An arginine stands out on one helix of bacterial cyclic pyranopterin monophosphate synthase, a long, positively charged side chain in an otherwise greasy row of alanine and isoleucine. That helix and the strands beside it form the site for a helical minibinder of 70 residues. Every complex described here is a prediction, and every ranking is computed from those models rather than measured.

The target sequence is MSKLTHINQNGNAHMVDVSGKAITTRTASAVGYVSMQAETLQLIVDGGHKKGDVFATARIAGIQAAKKCADLIPLCHPLALTSIRVELTPNIELQRVDIETFCKLDGKTGVEMEALTAASVTALTLYDMCKAVDKTMEISGIKVSEKRGGKSDW

The starting binder is MTYRERLRAGFIEEVERQRANLARLAREEGVPVPADATLEEVVAALRAAGVPLDPADTQALREDFERLLQ

Co-folded model of the target and the binder:
Amino acid sequence: MSKLTHINQNGNAHMVDVSGKAITTRTASAVGYVSMQAETLQLIVDGGHKKGDVFATARIAGIQAAKKCADLIPLCHPLALTSIRVELTPNIELQRVDIETFCKLDGKTGVEMEALTAASVTALTLYDMCKAVDKTMEISGIKVSEKRGGKSDW
Amino acid sequence: MTYRERLRAGFIEEVERQRANLARLAREEGVPVPADATLEEVVAALRAAGVPLDPADTQALREDFERLLQ
């Protein structure tokens, strides 16, 4: 009967159009990593500004994947993201490339699936580009790391 | 289509998406920007007008673009 936080919408529902609530700023971040041999990681680091730049290719693939999330995930709807970001960071100590993605829109729907899809395809692209020199790589740790602006009524 | 051509198309598409999004912001803020302004020109106009730009609303693909398209 009673709620921990407040009386539900009884006063607000009558005075505020619930259907007019809340296009809000929605953000989500996801992370993942690709483990690899030290030699493979060093090759990436040493050649990071040459033709076939591994990070640049993986980054654009992740950005495009975020935009195509609804084409891949049947229950996701197409969304017009206002911000898409993909970061790849070599982690020499842990012998991996760390991936972080971020998606934002102003809307009624969370964007965690878009961030997860971007991280996943970024990892797949990194794997694809390096598989000729390293067959031991593992894609791991794909998860949502932060989600903001969510809808309490859903 | 070659790898290079696909990558070029992807970068061009994303740059245009960023440009269009920021051009819409400029219209909403009353900042005049020519219809044919580049992404860099839209960013410059927004900054000159004092409109704060959230780093999350833009992504710097400049270095990637130059490496892959040269």

At the outset, the binder's first helix lies along the target helix, with Leu7 against target Thr57, Phe11 against Ala56 and Ile60, and Glu14 paired with Lys67. Further along, binder Arg17 and Asn21 reach the stretch from target Leu81 to Ile84. The binder's third helix meets the strands at Arg85 and Phe102, and Asp64 on its fourth helix pairs with that conspicuous arginine, target Arg59. Each variant is made from the running best and compared with it, and edit names always use binder positions.

The first variant, R17I/L61A/D64K, ranks far worse, and the model cannot place it on the target with confidence. Binder Arg17 sits uncomfortably near target Lys67, but it also hydrogen-bonds to the Leu81 backbone and leans on Ile84, and isoleucine cannot make that bond. Lysine at 64 puts a positive charge where the partner of target Arg59 used to be, while binder Leu61 only grazes the target helix to begin with. Charge reversal is a plausible culprit, though the swaps cannot be separated.

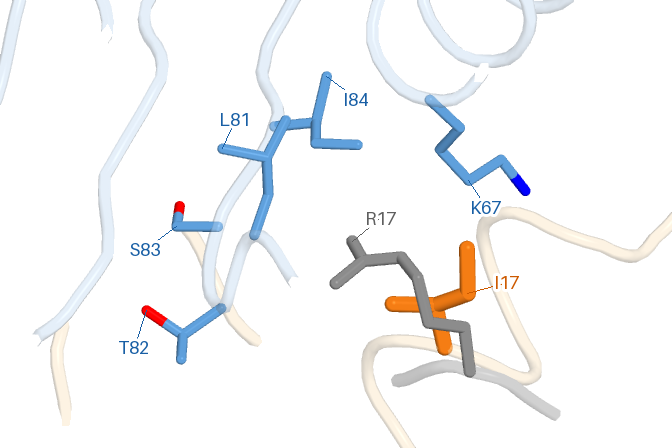
R17I, with the variant laid onto the earlier pose near target Lys67 and Leu81 to Ile84; in the close-ups the old side chain is gray, the new one orange and the target's residues blue. The close-ups each come from a single predicted structure, whose polar contacts are dashed; the text counts only contacts that most of the models share.

G10L/R17W/A60F ranks better and becomes the running best. Binder Trp17 spreads across target Lys67, Leu81, Thr82, Ser83 and Ile84. An indole plausibly suits this spot because it offers a broad surface without facing the lysine with another positive charge. Binder Phe60 reaches target Ile63, which alanine did not, while Leu10 only brushes Ile60 and Gln64. Elsewhere, binder Gln59 gains a hydrogen bond to the target's Ile84 backbone and Arg62 pairs with Glu87, although a few contacts along the target helix lapse. The credit belongs to the set, and all three swaps carry forward.

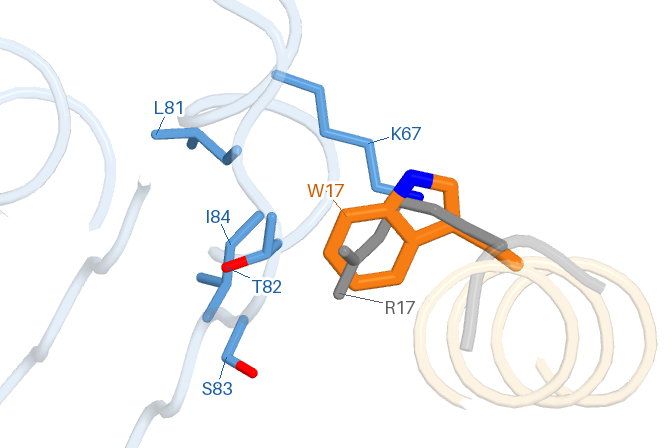
R17W beside target Lys67, Leu81, Thr82, Ser83 and Ile84.

With Y3W/F60G, the design ranks worse. Binder Tyr3 hydrogen-bonds to target Thr57 and rests on Met129, and tryptophan gives up both for a contact with Asp53. Glycine at 60 loses the contact with target Ile63 and is a poor helix former besides. The binder's links from Gln59 to target Ile84 and from Arg62 to Glu87 also go, so either swap could be costly.

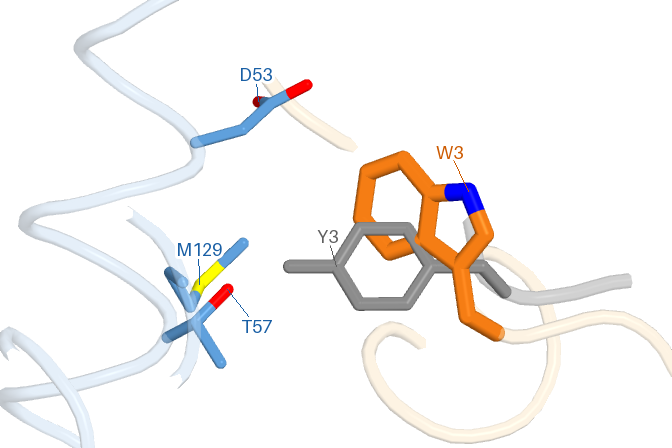
Y3W with target Asp53, Thr57 and Met129.

L10Y/F11V/Q59M ranks about the same, so the running best stays. Binder Tyr10 settles against target Ile60 and Gln64, and Val11 meets Ile60 more fully than the phenylalanine now does. Met59 lies against target Arg59 and Arg85 but cannot make glutamine's hydrogen bond to the Ile84 backbone. Added packing may be offsetting a lost polar contact, or each change may matter little.

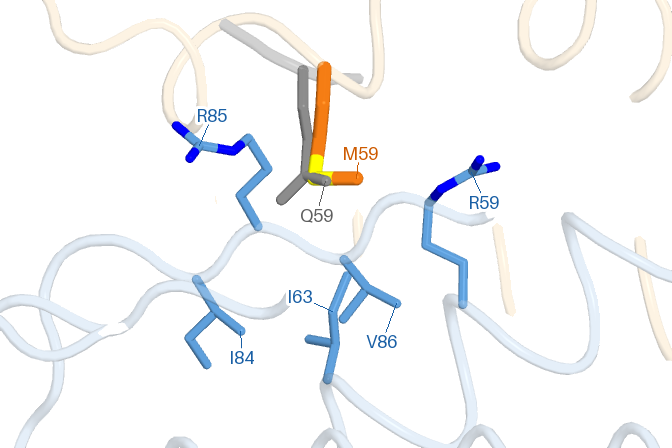
Q59M among target Arg59, Ile63, Ile84, Arg85 and Val86.

The next variant, L10P/R62L, ranks worse. Binder Arg62 lies near two target arginines, Arg59 and Arg85, but forms a salt bridge with Glu87. Leucine removes the repulsion and the bridge together and finds nothing to hold. Proline at 10 skims the target much as leucine did, yet probably strains the first helix. Binder Asp54 also loses target Lys104, and binder Ala56 loses Phe102.

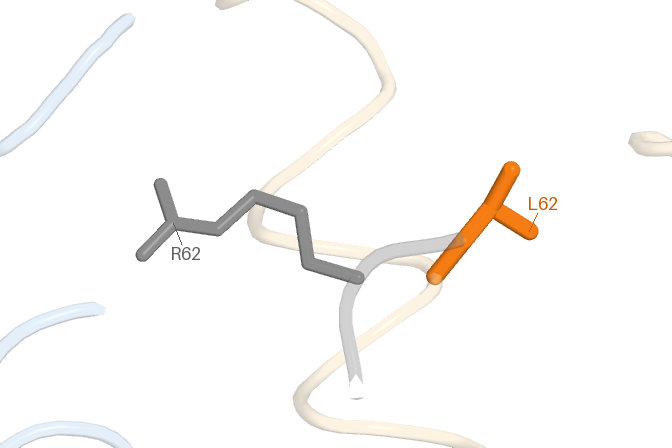
R62L, with the old binder laid onto the new pose and no target residue near enough to draw.

W17L/Q18S ranks far worse, leaving no reliable docked arrangement. The running best uses Trp17 to cover the patch between target Lys67 and Ile84, and Gln18 to hydrogen-bond to the Thr82 backbone. Leucine has much less surface than an indole, and serine much less reach than glutamine. Shortening both neighbors probably undermines this end of the interface.

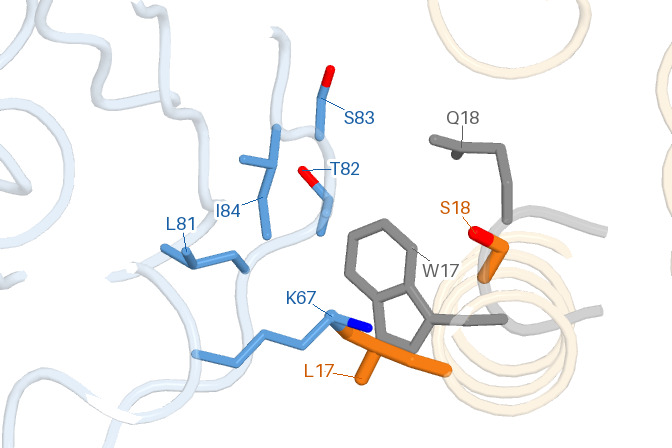
W17L and Q18S beside target Lys67 and Leu81 to Ile84.

Q18N/T58P ranks worse, and its placement is also uncertain. Asparagine keeps the amide of binder Gln18 but is a methylene shorter, which may leave the target's Thr82 backbone out of reach. Binder Thr58 has no lasting contact with the target, so any harm from proline there would likely come from distorting the third helix.

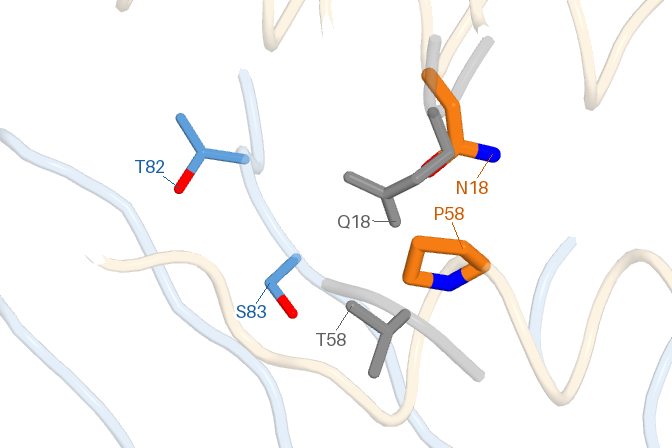
Q18N and T58P with target Thr82 and Ser83.

For Q18H/D57F/Q59D the ranking is far worse, again without a trustworthy pose. All three original side chains make polar contacts along the target's strands: Gln18 with the Thr82 backbone, Asp57 with Ser83 and Lys104, and Gln59 with the Ile84 backbone. Phenylalanine can replace neither of Asp57's interactions, and histidine and aspartate change the reach and bonding pattern of the glutamines. The combined disruption is the likely explanation.

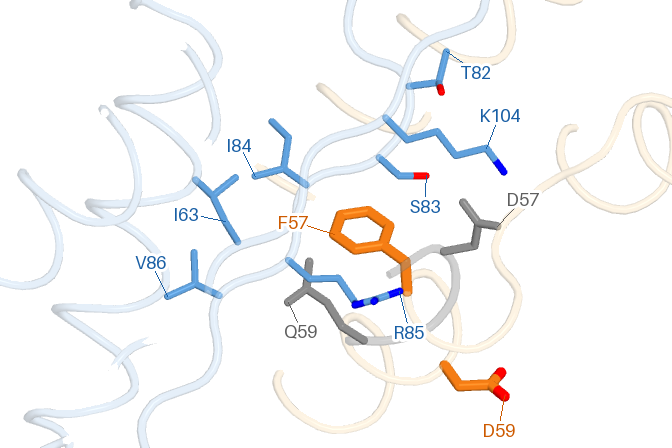
D57F and Q59D with target Ile63, Thr82 to Val86, and Lys104.

E14D/W17F ranks worse. Binder Asp14 keeps the salt bridge to target Lys67 and touches Ile60, but drops glutamate's hydrogen bond to Gln64. Phe17 still covers target Lys67, Leu81 and Ile84, yet misses Thr82 and Ser83. Binder Asn21 and Gln59 lose their backbone hydrogen bonds too. Both swaps preserve chemical character while shrinking the side chain, which suggests that reach matters in this region.

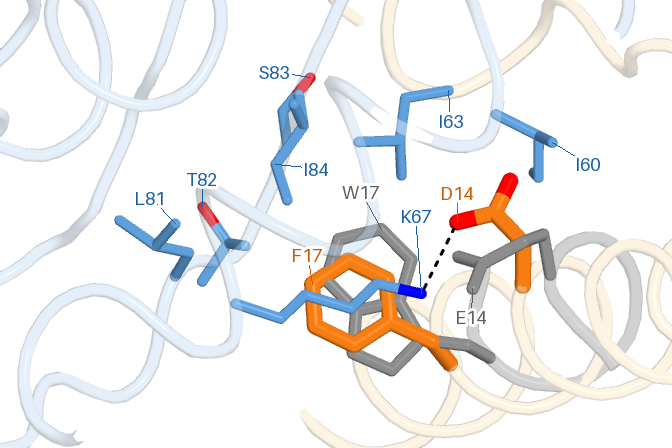
W17F and E14D with target Ile60, Ile63, Lys67 and Leu81 to Ile84.

E13D/P55L also ranks worse, although the original residues make only glancing contacts, binder Glu13 with target Gln64 and Pro55 with Arg85. Neither replacement engages the target. Binder Ala56 and Gln59 come away from Arg85, and Gln59 loses the Ile84 backbone, despite some new packing on the target helix. Proline may help set the start of the binder's third helix, and so position its neighbors.

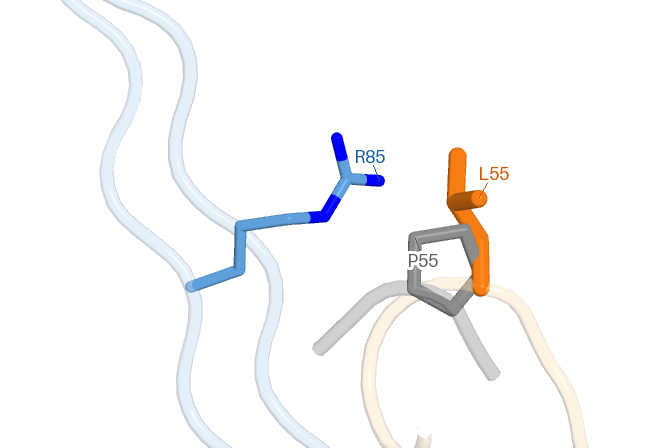
P55L next to target Arg85.

The pair E13K/A56M ranks worse. Binder Lys13 loses the faint touch on target Gln64, while Met56 lies against the same Arg85 and Phe102 as alanine did. The contacts do little to explain this result. Methionine may be too bulky for a close approach, or the new positive charge may be unwelcome near target Lys67.

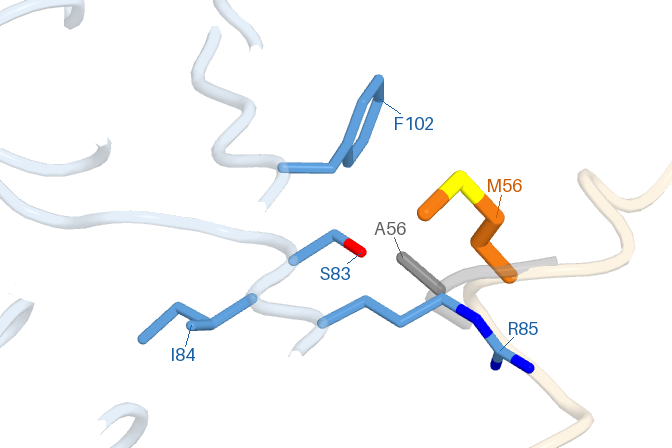
A56M against target Ser83, Ile84, Arg85 and Phe102.

Q18L/R62A ranks worse than the running best. Leucine cannot hydrogen-bond to the target's Thr82 backbone, and alanine cannot pair with Glu87. Binder Asp54 and Gln59 lose their holds on the strands as well. As with leucine at 62, removing the arginine from its positively charged surroundings brings no evident reward, perhaps because its salt bridge is worth more than the repulsion costs.

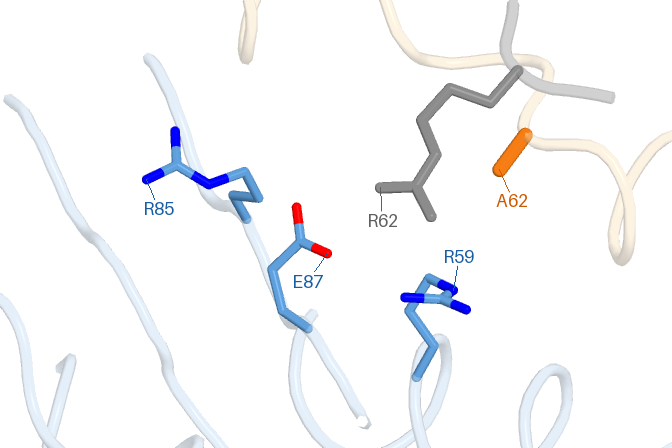
R62A with target Arg59, Arg85 and Glu87.

Two conservative swaps, Y3F/E14D, give a variant that ranks worse. Without its hydroxyl, the ring at binder position 3 no longer holds target Thr57 or Met129. Asp14 again keeps Lys67 and loses Gln64, and the links from binder Gln59 to target Ile84 and Arg62 to Glu87 disappear. Each swap removes a hydrogen bond, and either could account for the decline.

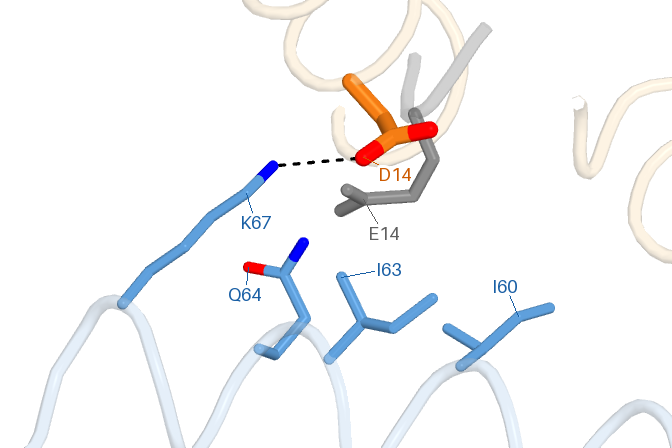
E14D with target Ile60, Ile63, Gln64 and Lys67.

F11L/R67M leaves the ranking essentially unchanged and is not carried forward. Binder Leu11 sits against target Ile60, which phenylalanine only grazes, and Met67 finds target His49 where the arginine had no stable partner. These positions seem tolerant, but the added contacts bring no net gain.

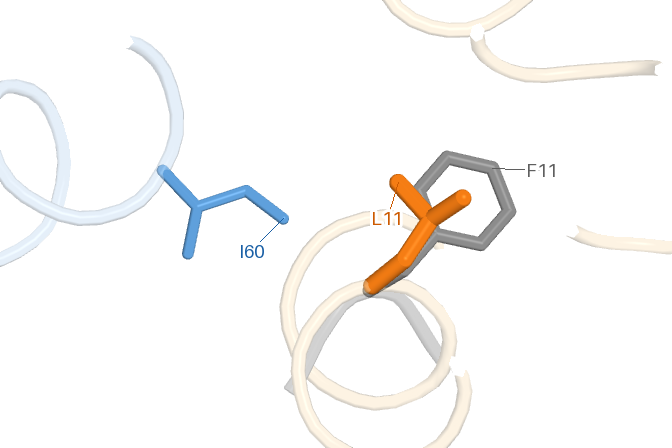
F11L beside target Ile60.

L7Y/L10Y/R67V ranks worse despite several new contacts. Binder Tyr7 trades leucine's contact with target Thr57 for Ala56 and Ile60. Tyr10 lies on target Ile60 and Gln64, Val67 touches Gly52, and binder Phe65 also arrives at Ile60. Since Tyr10 appeared earlier in a neutral variant, suspicion leans toward the other swaps or toward crowding around Ile60.

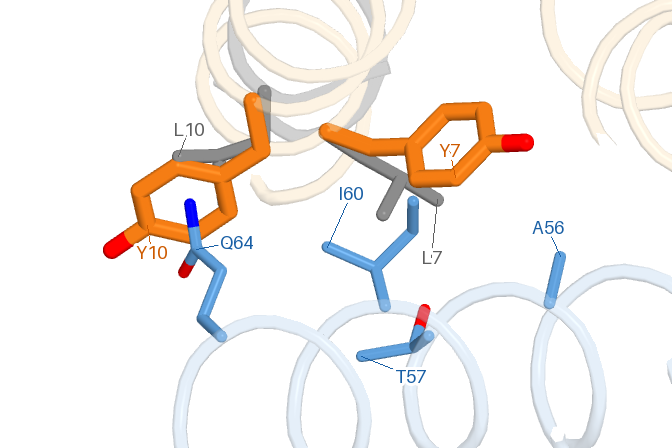
L7Y and L10Y over target Ala56, Thr57, Ile60 and Gln64.

With F11M/A56Y/L68V, the ranking is again worse. Binder Met11 reaches target Ile60, but Val68 withdraws from target Ala56, on which leucine rested. Tyr56 has the same partners as alanine, target Arg85 and Phe102, while nearby binder Gln59 loses Arg85. Both enlargements at binder position 56 have now come in poorer variants, consistent with limited room there, though neither was tested alone.

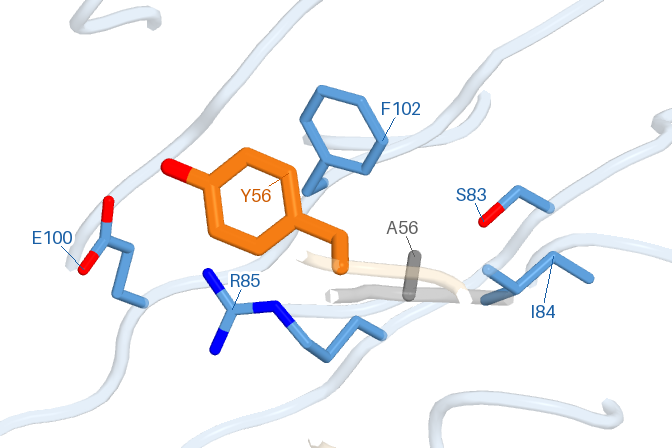
A56Y with target Ser83, Ile84, Arg85, Glu100 and Phe102.

Y3R/D64W ranks worse, and the binder shifts on the target. Arg3 keeps neither of tyrosine's contacts with target Thr57 and Met129. Binder Trp64 lies against target Arg59, which the aspartate only just reaches in the running best, but Trp17 slips off Ser83 and Arg62 loses Glu87. The missing tyrosine or the added bulk could each be moving the binder.

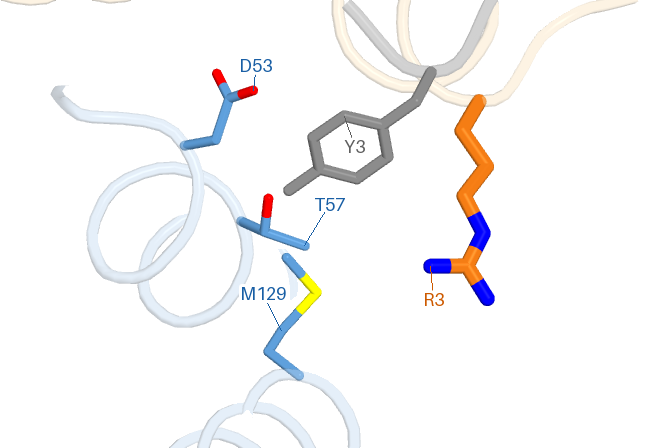
Y3R with target Asp53, Thr57 and Met129.

F11V/E66T ranks far better, and both swaps enter the running best. Binder Val11 rests on target Ile60, while position 66 has no consistent target contact before or after. Binder Glu14 and Phe65 also close onto Ile60, and binder Ala56 gains Ser83. A smaller residue at 11 may let the helices settle more closely. However, Val11 was also part of a neutral variant, so its benefit may depend on its neighbors, or Thr66 may be contributing indirectly.

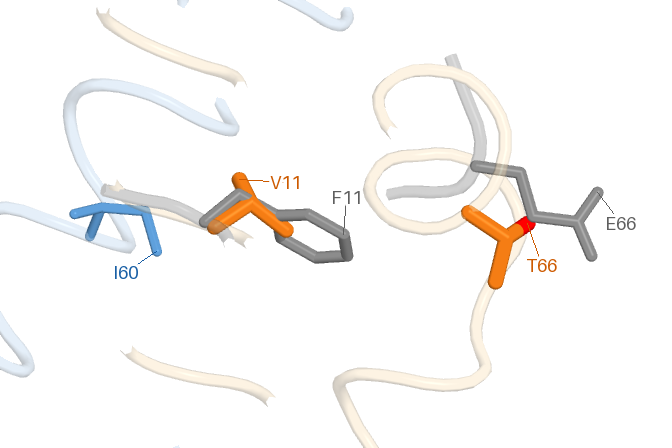
F11V against target Ile60.

E29R/L69Y ranks better and is kept. Neither position makes a sustained contact with the target, before or after the swap. The one gain is elsewhere, with binder Arg4 now lying against target Asp53. A change in the binder's own packing or charge could be responsible, but the contacts do not establish why.

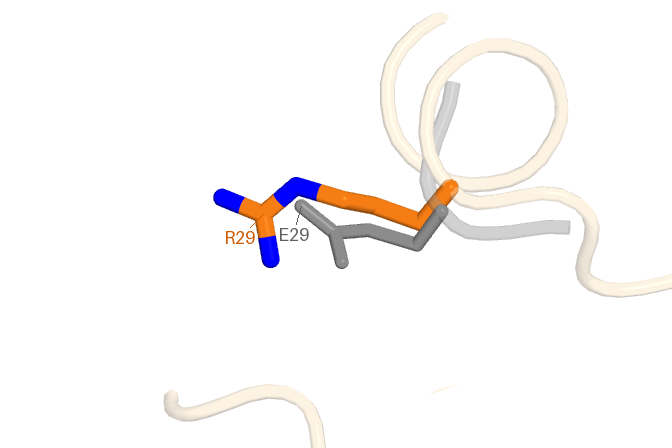
E29R, with no target residue close enough to be drawn.

That variant is the best overall. It carries G10L/F11V/R17W/E29R/A60F/E66T/L69Y, ranks far better than the start, and has a confidently predicted interface.

Its sequence is MTYRERLRALVIEEVEWQRANLARLARERGVPVPADATLEEVVAALRAAGVPLDPADTQFLREDFTRLYQ

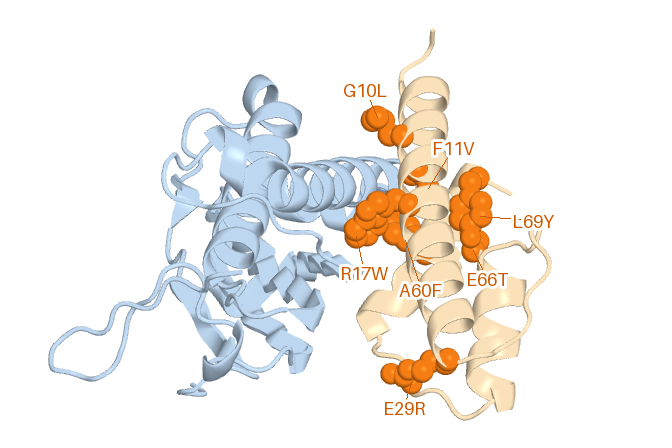
The whole final complex, with the target pale blue, the binder pale orange and the side chains that differ from the start as orange spheres.

On the target helix, the predictions favor a close-fitting hydrophobic cover. Binder Leu10, Val11 and Phe65 gather on target Ile60, Phe60 covers Ile63, and Leu7 lies over Asp53, Ala56 and Thr57. Polar side chains flank that cover. At one end, binder Tyr3 offers its hydroxyl to target Thr57 and its ring to Met129, with Arg4 pairing with Asp53. At the other, Glu14 is long enough to engage both target Gln64 and Lys67. The target's Arg59 is met by binder Asp64 and Phe65.

Toward the strands, the models favor a broad aromatic at binder position 17, with tryptophan spanning target Lys67 and Leu81 to Ile84. They also favor amides at 18, 21 and 59 that can reach the backbone of target Thr82 and Ile84, although methionine at 59 was tolerated in one combination. Binder Asp54 and Asp57 answer target Lys104, Arg62 answers Glu87, and the compact Pro55 and Ala56 fit against Arg85, with the alanine also on Phe102.

The changes to avoid, bearing in mind that all were tested in combination, are shortening binder residues 14, 17 or 18, replacing Tyr3 or Arg62, enlarging Ala56, putting lysine or tryptophan at 64, and introducing proline within a helix. Extra contacts alone are a poor guide here. The predictions prefer designs that keep the polar links to the strands while fitting closely around target Ile60.